Designing a nanobody against a NYN domain-containing protein

The target is a NYN domain-containing protein from the Microgenomates group.

Target sequence: MKLTRDQVKQVAKEEFHLNLKGQTAVFIDAANLELSAKDLGFKVDYKNLSEWLNNQVKIVFLGFYTARFDTKEHDGFLTLLKRTGYKLITKHLKLIKNRKDGGHLRKANFDVEIAVDVIKRLDVFDNCILFSGDSDFHYLINELKRVGKTVVVASLKYHVAKELVESSDFYLDLRKIRSKIQRSEKKA

Starting nanobody, numbered sequentially like the target: QVQLVESGGGLVQPGGSLRLSCAASGFDFSSALMIWVRQAPGKGPEWIAYIFGRLKGLRDDSTKGRFTISRDNAKNTLYLQMTSLKPEDTALYYCARKAFTGGGPTYRGPGTQVTVSS

Folding the sequences together gives this model.
Amino acid sequence: MKLTRDQVKQVAKEEFHLNLKGQTAVFIDAANLELSAKDLGFKVDYKNLSEWLNNQVKIVFLGFYTARFDTKEHDGFLTLLKRTGYKLITKHLKLIKNRKDGGHLRKANFDVEIAVDVIKRLDVFDNCILFSGDSDFHYLINELKRVGKTVVVASLKYHVAKELVESSDFYLDLRKIRSKIQRSEKKA
Amino acid sequence: QVQLVESGGGLVQPGGSLRLSCAASGFDFSSALMIWVRQAPGKGPEWIAYIFGRLKGLRDDSTKGRFTISRDNAKNTLYLQMTSLKPEDTALYYCARKAFTGGGPTYRGPGTQVTVSS
């Protein structure tokens, strides 16, 4: 990303705002977001993310698409998300052997589920915020724009396909909101 | 005037196949958001599949690999190919043109009954 000198100064002086009018549906690919946050050196606080989003836009859907593991820690995490107001869409990952012995680790892919959920809600939102950089969403974004929806792609530049950025109305680089959504440093 | 008429339902044994058709008129079919929905007795409506421009998809794993949505724009006809049918697929199946601009109404057909029973 290349910023002009003036753009750098403006970013430093102003809080970032989405400035979206109307109703907004949010779709979060957890794996994509968490990978981006990890590469930036932070963990997402999903209560902070929800609060930030609600301060920016009027949310009519806040979807969180994540693999489900059968552990107490993961169940507690999902419970916290649900209580915070996230609508959870999960897949149980089938346990597959590590690739070391010819097995395959299957990762949950939510591209189809996200697309269906977006399509099902076309009559209830004006804006779509997609937390994913997956290029498979390029055609979905084009169809959303064709029917008059505003599309925001939220990701990290190194994890987002060029076509997705070019298709979206706005690109939200996660670096701009890190301070608003990051988890506090761990305490003993 | 939007009109949707389904056909191709009926009684079929478990493991059987059916192809549902939805004849459409009164709108630009090729650019429309078209969906298949089913409603089993005592249950709410369930989205099965959609076609929207170049996109198409199935709702969930229960029908994945067994159902295929397609359309023939020259005939203004939407299809749902169903294979490996199970008793839990028993439902009223209907097509719909879903609004996608400015909140206009969704139009649906009267539906065609699919019954999967021994």

All structures and binding outcomes here come from prediction, not measurement.

In this model, F52->A/G53->Y appears to leave the binder far worse at binding than the starting design, our baseline. In the binder's CDR2 loop, F52 rests against target I119, L122, E143 and V147, while G53 grazes target E143. The variant has no reliable bound position. Losing the ring or crowding the loop could each be responsible.

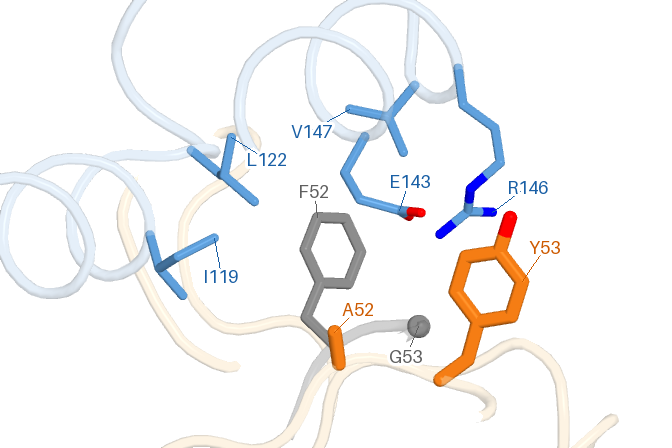
F52->A/G53->Y overlaid on the baseline near target I119, L122, E143 and V147, with old side chains gray, new ones orange and target residues blue. Only one of the repeated predictions is pictured each time, with dashes for its possible hydrogen bonds; a bond that most other predictions lack is treated as absent in the text.

The binder carrying Y50->P/T101->S is predicted to fall far short of the baseline. Its Y50 lies against target V116 and I119, and its T101, in CDR3, just reaches target V147. The new contacts are uncertain, but proline removes an aromatic ring and may distort the backbone.

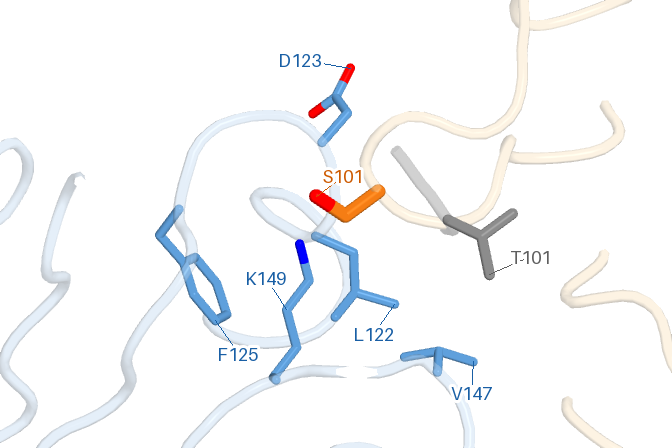
T101->S overlaid near target L122, D123, V147 and K149.

For Y50->M alone, we'd expect weaker binding than the baseline's. The model cannot place this variant with confidence. Methionine is hydrophobic but flexible, so it may cover target V116 and I119 less well than tyrosine's flat ring.

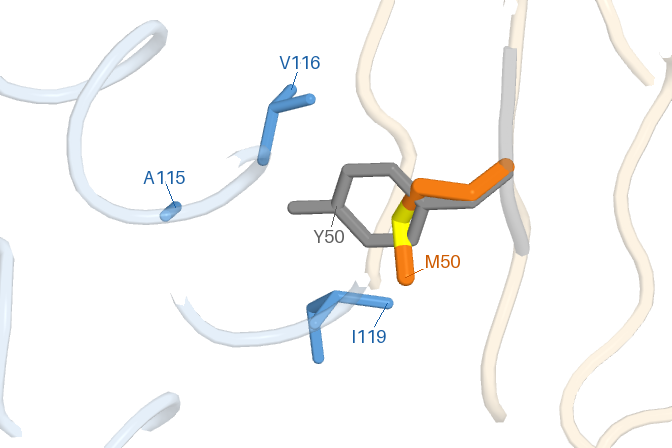
Y50->M overlaid near target A115, V116 and I119.

With F52->N/G53->N, modelled binding is much worse, and no clear pose emerges. Asparagine puts a small polar amide where phenylalanine covers target I119, L122 and V147, plausibly a poor trade, though losing the binder's flexible G53 may also matter.

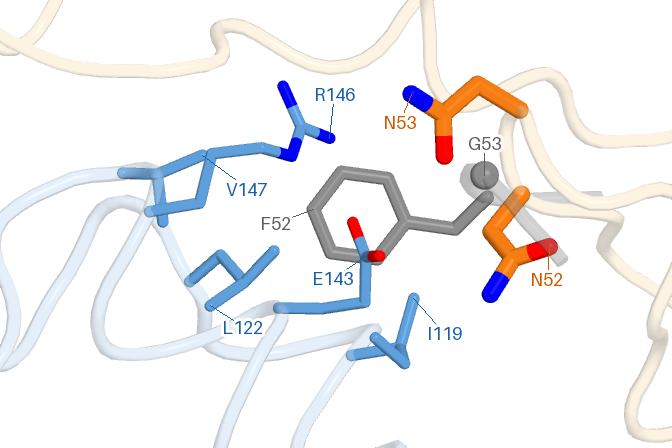
F52->N/G53->N overlaid near target I119, L122, E143 and V147.

The design with F52->S/F100->Y underperforms the baseline by a wide predicted margin. Both original rings meet target L122 and V147. Without a dependable new pose, we can only infer that removing one ring and adding a hydroxyl to the other suits this greasy patch poorly.

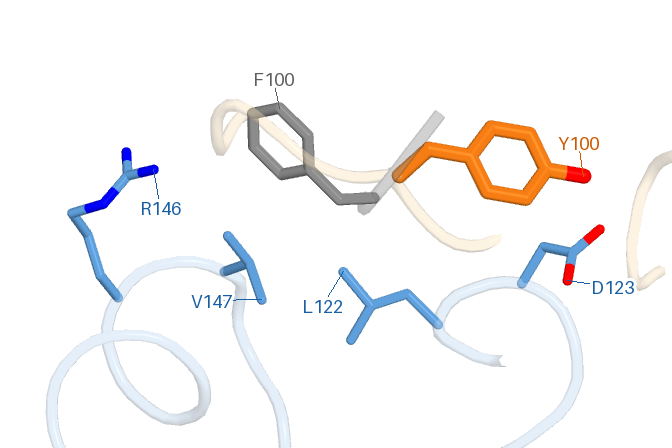
F100->Y with target L122, D123, R146 and V147.

For A99->D, binding is expected to be far weaker. The binder's alanine only brushes target L122 and D123, and the aspartate's contacts are unresolved. Its negative charge might repel target D123, or its extra bulk might disturb CDR3.

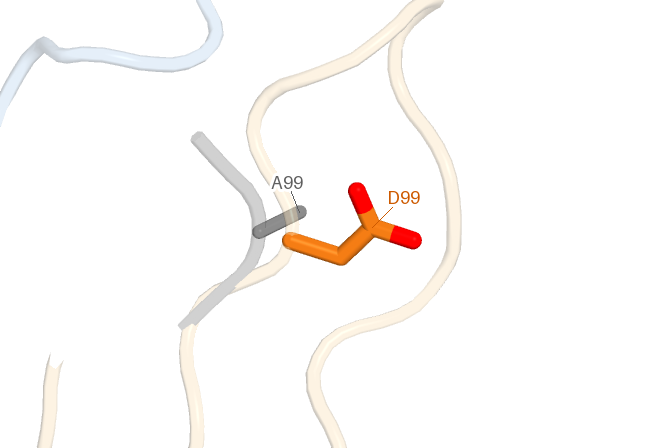
A99->D overlaid on the baseline, with no target residue near enough to draw.

S31->D, in CDR1, appears to make the binder worse in the model. The serine makes only glancing contact with target R146, and the variant's placement is uncertain. An acid near arginine could seem attractive, so the contacts do not explain this result.

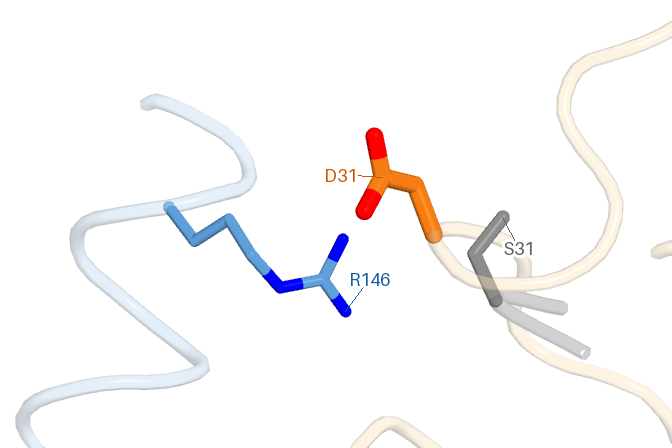
S31->D with target R146.

Carrying R54->G, the binder roughly matches the baseline in predicted binding. The arginine leans on target Y139, whereas glycine makes a backbone hydrogen bond to that residue. One interaction may offset the other. The change is not kept.

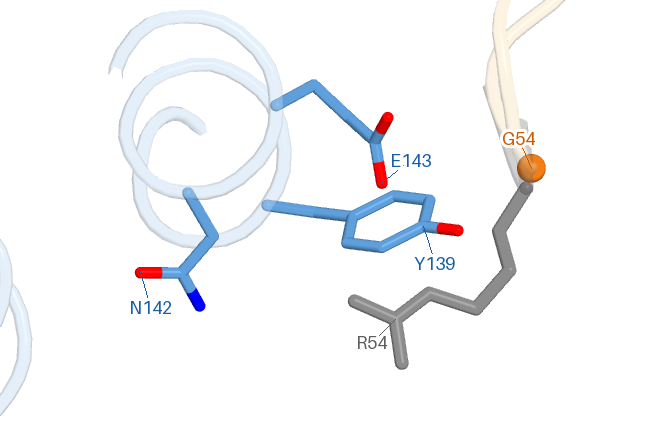
R54->G with target Y139, N142 and E143.

For F100->M, we'd expect binding to be weaker than the baseline's. Phenylalanine sits against target L122 and V147, while the methionine variant yields no trustworthy pose. Both side chains are hydrophobic, which suggests that shape or rigidity also counts here.

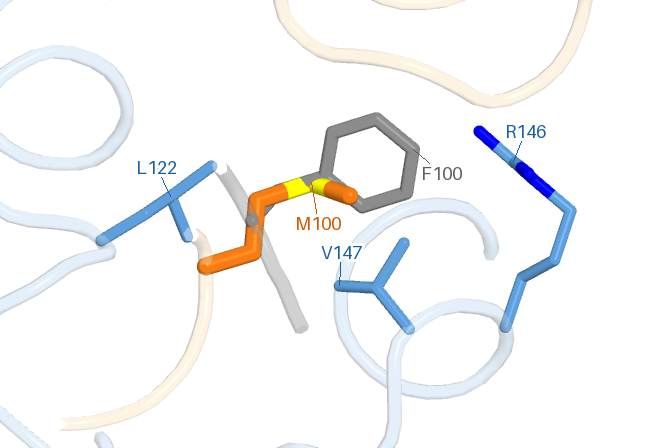
F100->M with target L122, R146 and V147.

In the model, L55->V/A99->I leaves the binder far worse off, with no settled placement. Valine may be too short to reach leucine's partners, target Y139, L140 and E143, while isoleucine may crowd the space near target L122 and D123. The two effects cannot be separated.

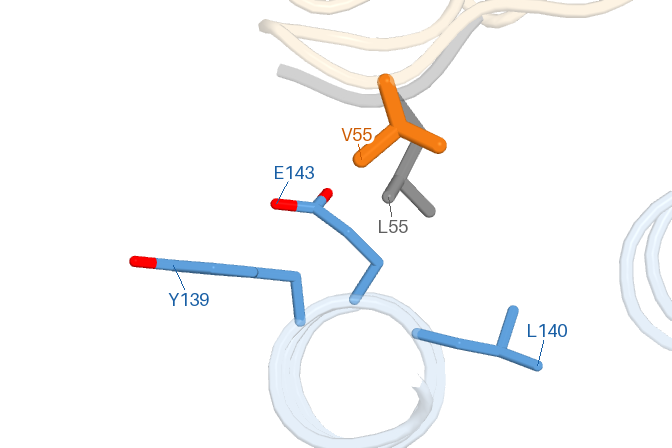
L55->V overlaid near target Y139, L140 and E143.

The binder carrying G102->R is predicted to outperform the baseline by a large margin. This CDR3 glycine has no consistent target contact, but arginine lies along target Q23, D123, V124, F125 and D126 and forms a salt bridge with D126. Its length and positive charge appear to suit this acidic loop. Binder F100 also gains a backbone hydrogen bond to target K149, and the backbones of binder G103 and target D123 hydrogen-bond to each other. This design becomes the baseline.

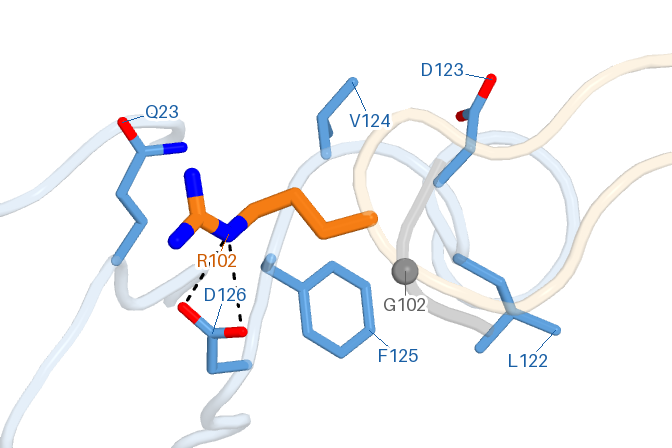
G102->R, with the old binder overlaid on the new pose, near target Q23, D123, V124, F125 and D126.

For G53->D/R102->Q, we'd expect much weaker binding than the new baseline's. No reliable complex emerges, but charge offers two possible reasons. Glutamine cannot keep the salt bridge to target D126, and aspartate replaces a glycine that skims the acidic target E143, although target R146 is also nearby.

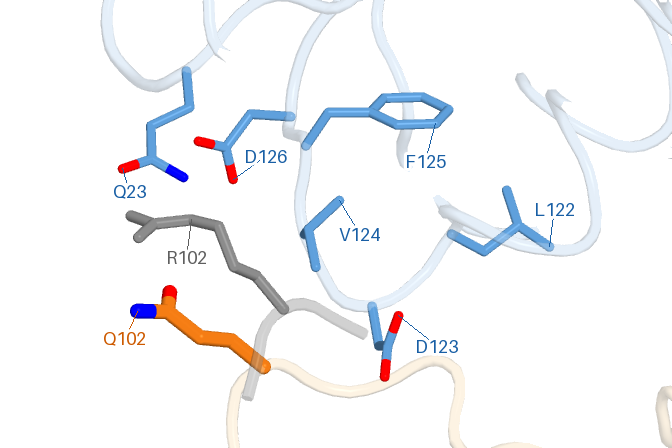
R102->Q overlaid near target Q23, D123, V124 and D126.

L33->W/F52->I appears to leave the modelled binder far worse at binding. Both original residues contact target I119, and the new arrangement is uncertain. Tryptophan may overfill that space, while isoleucine may not span target I119, L122, E143 and V147 as the ring does.

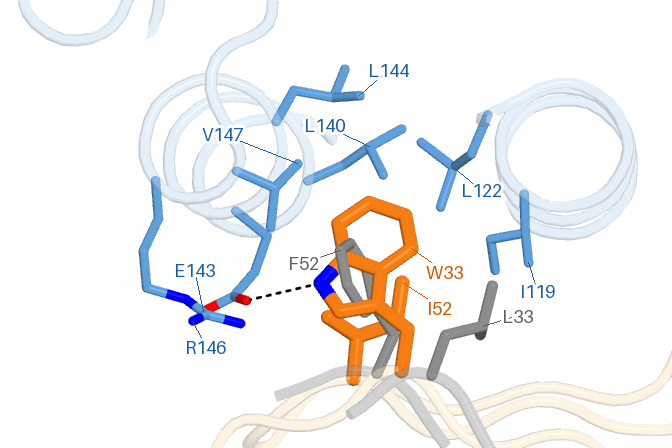
L33->W/F52->I with target I119, L122, E143 and V147.

With K98->D, the binder is computed to trail the baseline badly. Its lysine lies against target K120 and forms a salt bridge with target D123. The variant cannot be placed reliably, but reversing the charge probably turns that salt bridge into repulsion.

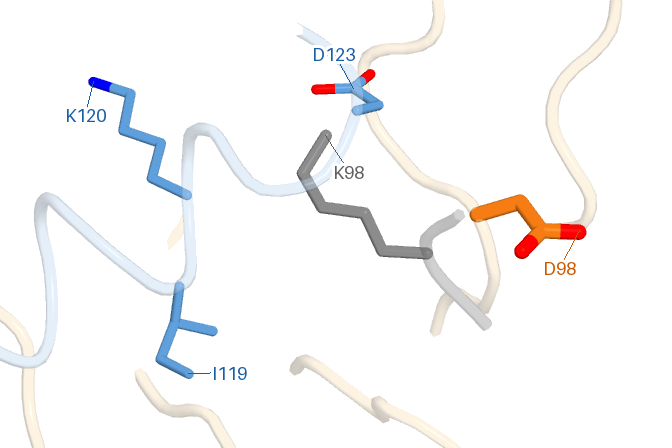
K98->D overlaid near target I119, K120 and D123.

For T101->L/R102->W, expected binding is far weaker, and the pose is unresolved. Tryptophan offers bulk but no charge to pair with target D126. Leucine may also fit poorly where threonine lightly touches target L122, D123 and K149.

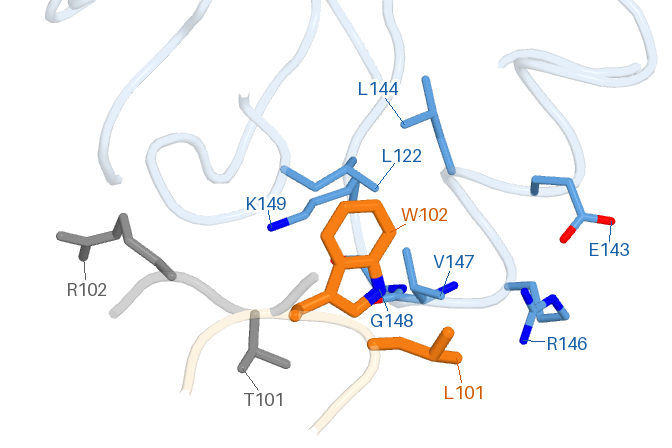
T101->L/R102->W overlaid near target L122, R146, V147 and K149.

In this model, L55->F/F100->V appears to leave the binder better at binding. Its F55 keeps leucine's contacts with target Y139, L140 and E143 and adds target A115 and I119. Binder V100 retains the contacts with target L122 and V147 and the backbone hydrogen bond to target K149, while the binder's framework residue W47 loses touch with target I119. The ring's wider reach may explain the gain, though neither change is tested alone. Both are kept.

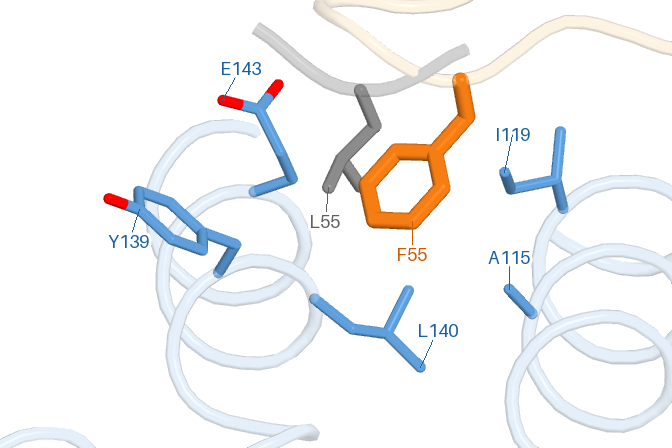
L55->F with target A115, I119, Y139, L140 and E143.

The best design overall carries L55->F/F100->V/G102->R. It is predicted to bind far better than the start, with moderate confidence in the modelled interface.

Final sequence: QVQLVESGGGLVQPGGSLRLSCAASGFDFSSALMIWVRQAPGKGPEWIAYIFGRFKGLRDDSTKGRFTISRDNAKNTLYLQMTSLKPEDTALYYCARKAVTRGGPTYRGPGTQVTVSS

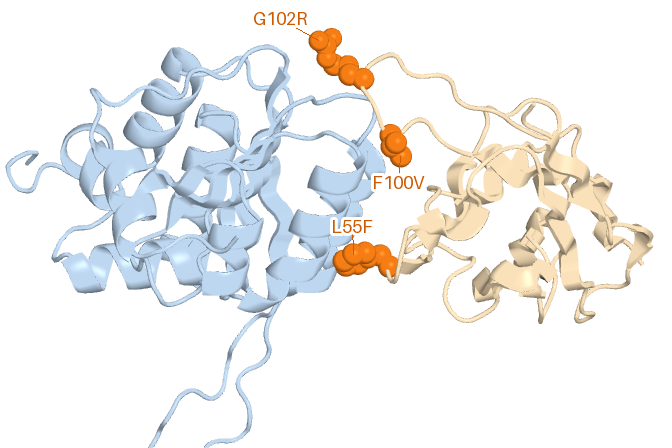
The final complex, with the target pale blue, the binder pale orange and the side chains from L55->F/F100->V/G102->R as orange spheres.

For this target, the predictions favor hydrophobic cover on the helices and positive charge at the acidic loop. Aromatic rings at binder positions 50, 52 and 55, supported by binder L33, cover the surface around target I119. Binder position 100 meets target L122 and V147 with phenylalanine or, alongside F55, valine, while methionine fares worse than phenylalanine. Binder K98 and R102 pair with target D123 and D126 respectively, and R102 is the only gain traced to a single change. Binder position 54 tolerates glycine.

The predictions argue against aspartate at binder positions 31, 98 and 99, and against giving up the ring at 50. Replacing binder F52 or R102 and enlarging G53 also look unfavorable, though those warnings come from paired changes.